# Shaping a minibinder against uroporphyrinogen-III synthase

The target is uroporphyrinogen-III synthase from Pseudomonadota: MTDTKNEGWYVISLRASGDHQALRRAAARRGARLLALSPWRIQARADEATRTALTSALQAERVLFTSPAAVDAAAGLETLTARRGQQWLAVGSGTAQALHRRGITDVVHPSRMDSEGLLAMPELQHLEGSQLGFVSAPDGRNLLAPSLVARGAHVLRADVYARHDIPLLSTALNKLQNLAAPACVLISSSGALDRVLQQLPAPARAALLARPAVVASERLAEHARVSGFREVLTAAGPRPVQLLDAAATRTRAAIR

The starting design is a 63-residue minibinder: DDDDDDDDDEEIRRSFLEMLRDFREYFRRALARGVSIERILRNFEYFLRLFAYYAANPDDEEF

The site of interest on the target has varied chemistry. A helix presents the small nonpolar side chains of P146, V149 and A150, then ends at R151 and turns through G152 and A153. Before that helix lies a loop containing R141 and N142, and another part of the site offers serines and arginines, including S188, S217 and R219. The binder has two helices and an acidic C-terminal tail.

All structures here, and all verdicts on whether a change helps, hurts or leaves binding alone, are computed rather than measured. Each round makes a substitution in the incumbent, the best design so far. The first incumbent is the starting design, which cannot be placed on the target with confidence.

## The tail and the second helix

Round 1 makes E61D in the binder's tail, and predicted binding is unchanged. The side chain keeps its negative charge and becomes one carbon shorter. Neither version has a reliable position on the target, so there are no contacts to compare, and E61 stays.

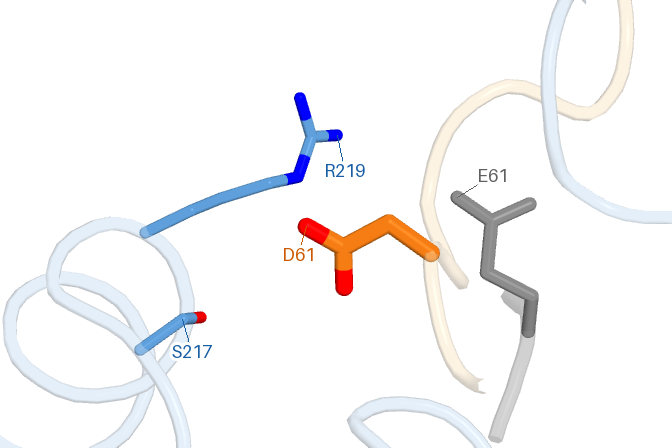
E61D near target S217 and R219, with the old binder laid onto the new pose, the old side chain in gray, the new one in orange and target residues in blue. The close-ups each come from a single predicted structure, whose polar contacts are dashed; some don't hold up in repeat predictions, and the text doesn't count them.

In round 2, L50P in the binder's second helix reduces predicted binding. The docking remains uncertain, but proline lacks the backbone NH that a helix uses for hydrogen bonding, so a disturbed helix is a plausible cause. The substitution is dropped.

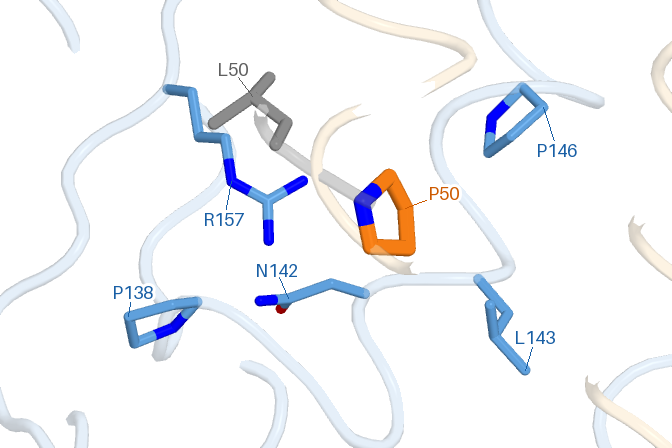
L50P near target P138, N142, L143, P146 and R157, with the old binder laid onto the new pose.

Round 3 tries Y54F, one turn further along, and predicted binding holds about level. This removes the tyrosine's hydroxyl and keeps its ring. The hydroxyl seems to matter little here, though neither model offers trustworthy contacts. A tie leaves the incumbent in place.

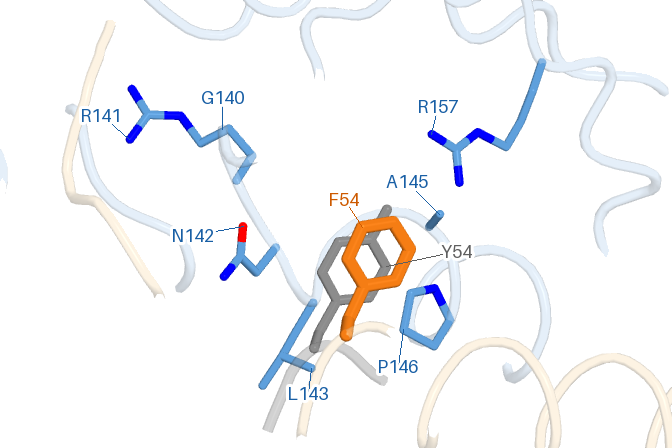
Y54F with target G140 through L143, A145, P146 and R157.

With Y54L in round 4, predicted binding is reduced. Leucine is still hydrophobic, but it is branched and smaller. Set beside phenylalanine, it suggests that this position benefits from an aromatic ring, although no dependable pose shows what the ring touches. The binder keeps Y54.

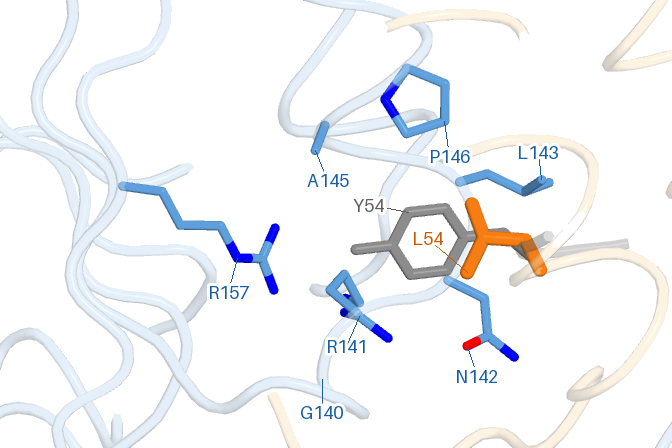
Y54L with target G140 through L143, A145, P146 and R157.

## The binder's acidic ends

Round 5 puts D59Q in the tail and leaves predicted binding unchanged. The original aspartate has no assignable partners, whereas the glutamine lies against target D139 and G140 and hydrogen-bonds through its backbone to target R219. Those contacts bring no overall advantage, so the substitution is not kept.

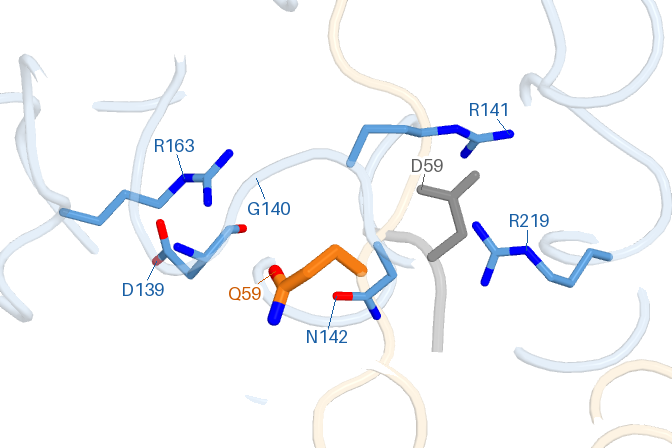
D59Q with target D139 through N142, R163 and R219.

D7A, in round 6, also makes no real difference to predicted binding. It removes a charge from the run of aspartates that opens the binder's first helix. The binder's placement is unresolved before and after, and the incumbent stands.

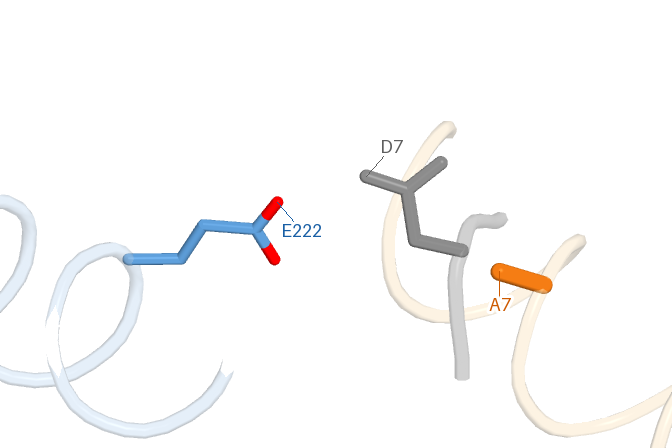
D7A with target E222.

Round 7 tests D59S, and predicted binding stays about the same. The serine touches target R141, where the incumbent's aspartate has no clear contact. With aspartate, glutamine and serine faring alike, binder position 59 appears tolerant at this stage. D59 is retained.

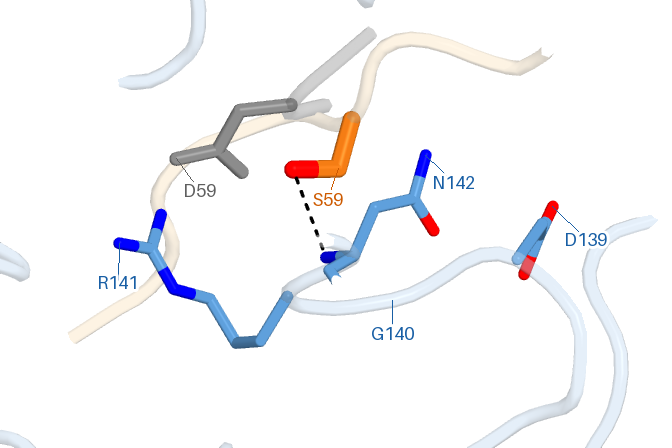
D59S near target D139 through N142, with the old binder laid onto the new pose.

## Side chains along both helices

Round 8 makes L50A in the second helix, and predicted binding is reduced. Alanine suits a helix, so the cost may come from losing nonpolar bulk in this particular design. Neither version docks clearly enough to confirm that, and the leucine stays.

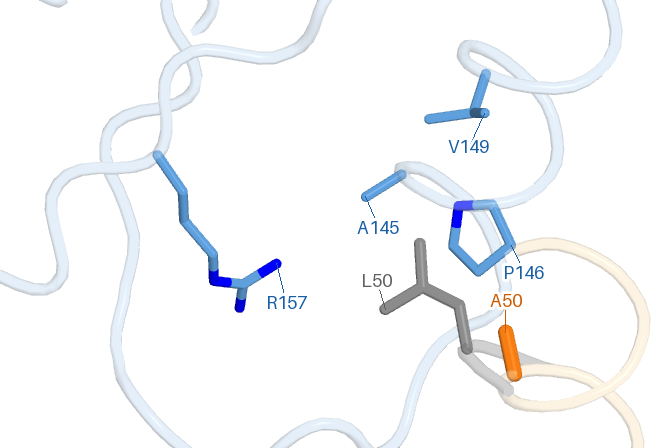
L50A with target A145, P146, V149 and R157.

In round 9, Y54E reduces predicted binding and is set aside. A flexible, negatively charged side chain replaces the ring. There are no reliable contacts to inspect, but the result fits the aromatic preference inferred earlier.

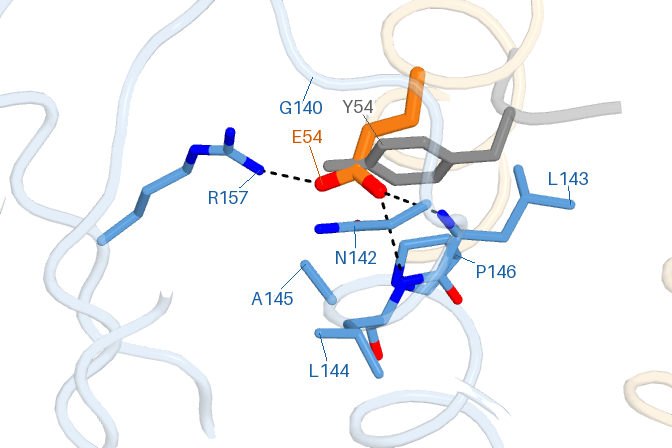
Y54E with target G140, N142 through P146 and R157.

Round 10 brings D22A to the middle of the first helix, and predicted binding falls. Since the same exchange is tolerated at binder position 7, this aspartate may do something more specific than add to the net charge. The uncertain poses identify no partner, and D22 stays.

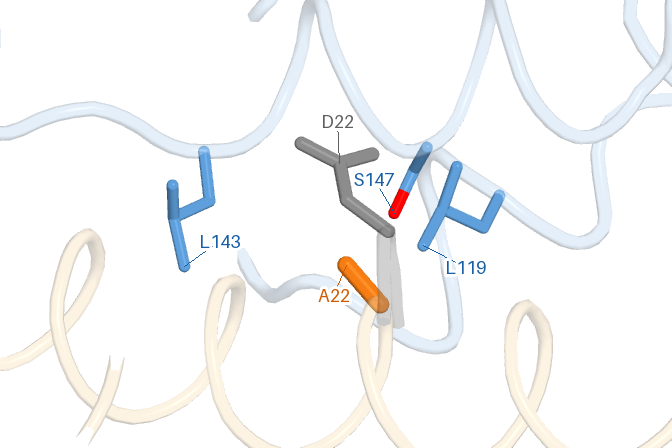
D22A near target L119, L143 and S147, with the old binder laid onto the new pose.

After D4R in round 11, predicted binding is unchanged. Even a charge reversal near the binder's N-terminus has little effect, and the binder still finds no definite place on the target. The substitution is not carried forward.

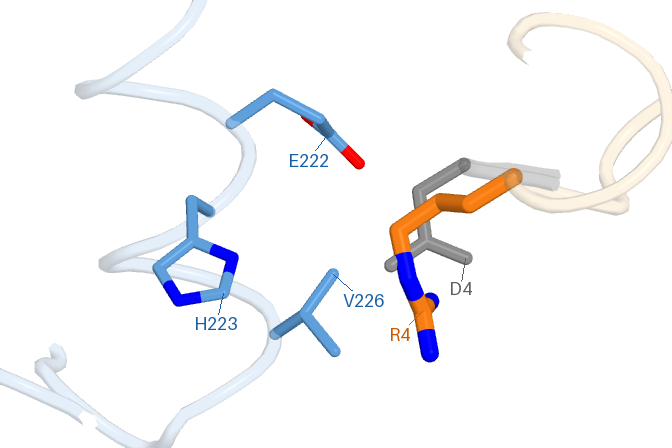
D4R with target E222, H223 and V226.

Round 12 tries F47L in the second helix, with reduced predicted binding as the result. Leucine may fill less of the space that the ring occupies, either between the binder's helices or against the target. The models are too uncertain to say which, and F47 remains.

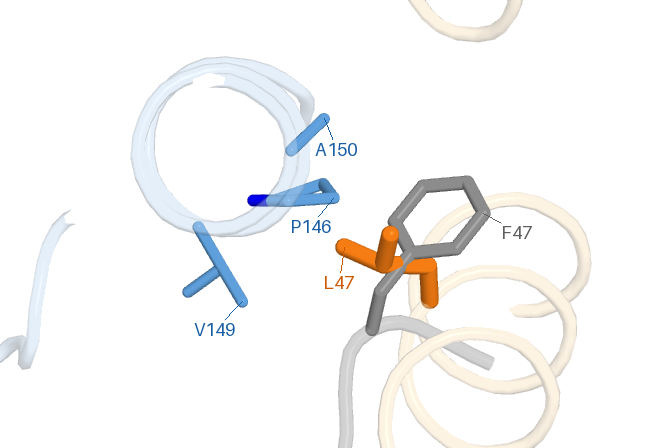
F47L with target P146, V149 and A150.

Y54Q, in round 13, lowers predicted binding and is discarded. Glutamine resembles glutamate without the charge, so charge alone is unlikely to explain round 9. Contacts remain unknown, but among the replacements tried at binder position 54, only the aromatic one matches tyrosine.

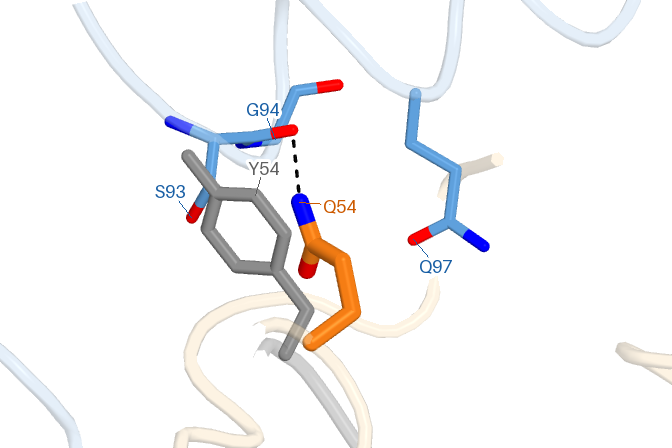
Y54Q near target S93, G94 and Q97, with the old binder laid onto the new pose.

Round 14 makes D22T, and predicted binding is reduced. Threonine is polar but, like alanine, uncharged, which points to the missing carboxylate as a shared cause. That is an inference without a settled pose behind it. The starting design is still the incumbent.

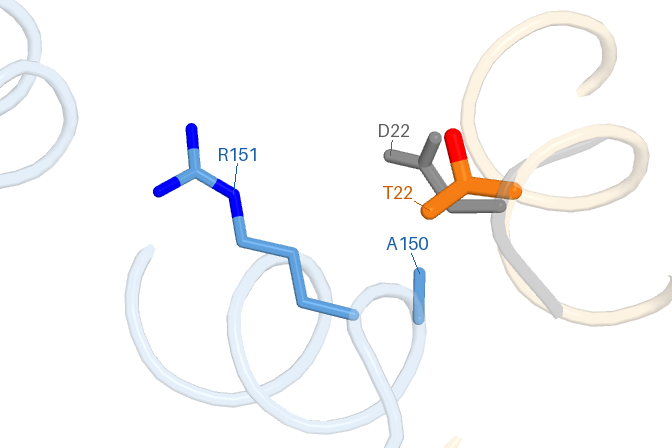
D22T near target A150 and R151, with the old binder laid onto the new pose.

## Around the target helix and its turn

In round 15, N43Q in the binder's second helix greatly improves predicted binding. With asparagine, the binder has no reliable placement. The glutamine hydrogen-bonds to the backbone of target V149 and A153 and rests against target G152.

Both side chains end in an amide, so the likely difference is reach. The end of a helix tends to leave backbone groups available for hydrogen bonding, and glycine leaves room to approach them. One extra carbon may let the amide arrive there and help fix the binder's position. Glutamine's greater tendency to form helices could also contribute. The N43Q design becomes the incumbent.

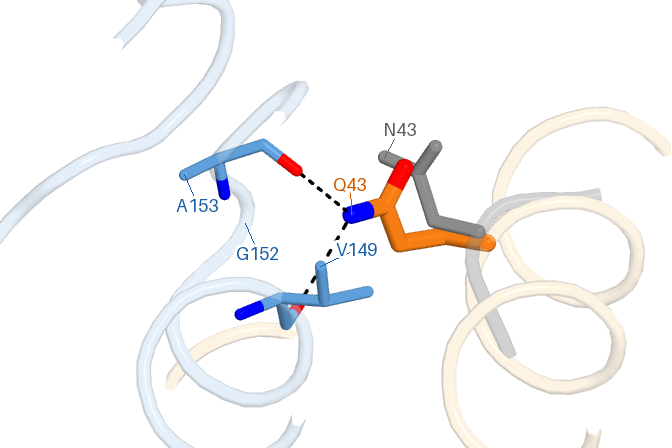
N43Q with target V149, G152 and A153.

Round 16 adds D22R to that design, and predicted binding is sharply reduced. In the incumbent, binder D22 lies against target R151 and forms a salt bridge with it. The new arginine still touches R151 and gains a hydrogen bond to target Q125, but it brings positive charge close to positive charge.

The binder also shifts. Its Q43, Y53 and Y54 gain contacts with target V149, R141 and L143, respectively. Meanwhile binder Y46 leaves target H154, binder F51 leaves target L143, and binder Y53 loses its hydrogen bond to the backbone of target P138. Trading attraction for repulsion is the likeliest cause of the drop, and a need for negative charge would also fit the alanine and threonine results. D22 is kept.

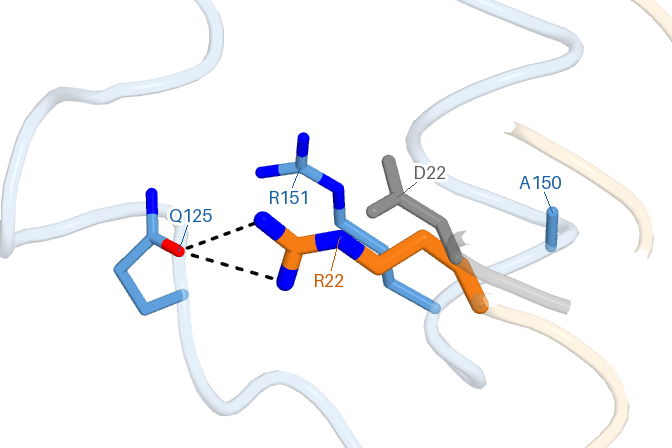
D22R with target Q125, A150 and R151.

Round 17 tests Y26L in the first helix, and predicted binding is greatly reduced. Leucine touches the same target residues as tyrosine, E128, R151 and G152, while farther away the backbone of binder A55 loses a hydrogen bond to target R141. These contacts do not readily explain so large a loss. Perhaps the flat ring covers the turn more snugly than a branched side chain can. The incumbent keeps Y26.

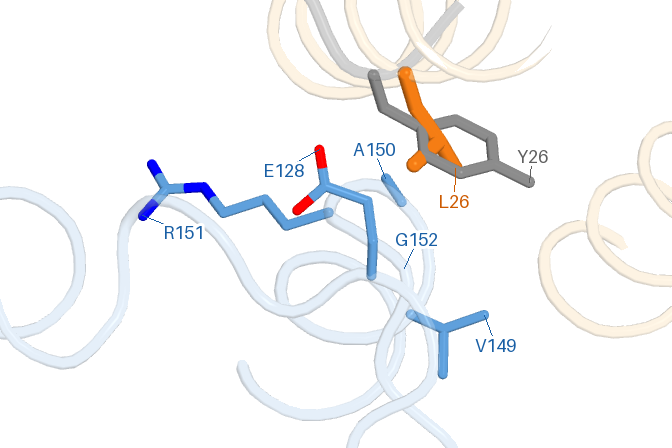
Y26L with target E128 and V149 through G152.

Round 18 makes L50A, now alongside Q43, and predicted binding is improved. Leucine contacts target A145, P146 and V149, whereas alanine touches only P146, and the binder settles differently. Binder Y54 moves from target A145 and P146 to L143, which binder F51 gives up. Target N142 gains a contact with binder Y53 and a hydrogen bond with the backbone of binder N57.

The smaller side chain may let the end of the second helix sit more comfortably against the target loop. The same substitution reduces predicted binding in round 8, and the only sequence difference between the two cases is N43Q. One reading is that trimming position 50 pays off only once Q43 anchors the helix. This design becomes the incumbent.

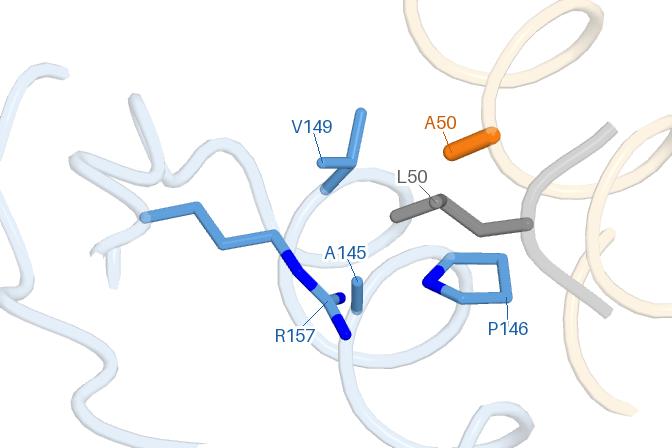
L50A with target A145, P146, V149 and R157.

## The whole interface

The best design overall is N43Q+L50A: DDDDDDDDDEEIRRSFLEMLRDFREYFRRALARGVSIERILRQFEYFLRAFAYYAANPDDEEF

Its predicted binding is greatly improved over the start, and its interface is modelled with confidence. Both binder helices lie against the target helix running from L143 to R151, and the tail extends to the patch of serines and arginines.

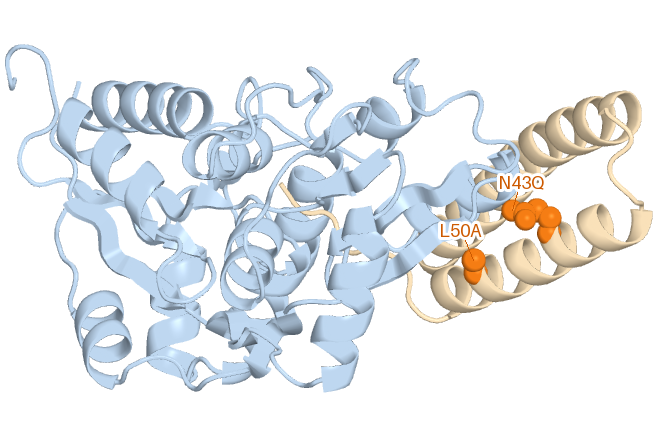
The final complex, with the target in pale blue, the binder in pale orange and the side chains changed by N43Q+L50A as orange spheres.

## What this target wants from a binder

The predictions favor a close fit around the end of the target helix. That means glutamine at binder position 43 to reach the backbone of target V149 and A153, aspartate at 22 to pair with target R151, and tyrosine over leucine at 26 to cover the turn. Along the helix, they favor phenylalanine at binder position 47 against target P146 and A150, and an aromatic ring at 54, which ends up beside target N142 and L143. With Q43 present, a small alanine is preferred at 50.

Other contacts in the final model are untested by substitution. Binder M19, F23 and F51 add nonpolar cover over the target helix, binder R29 and E62 form salt bridges with target E128 and R163, respectively, and binder F63 nestles against target A216, L220 and P238. Binder D59 hydrogen-bonds to the target backbone from R141 to L143, and binder E61 pairs with target R219, though both positions tolerate changes in the starting design, as do 4 and 7.

The predictions argue against proline at binder position 50, against giving up the rings at 26, 47 or 54, and against removing the negative charge at 22, above all by placing a positive one opposite target R151.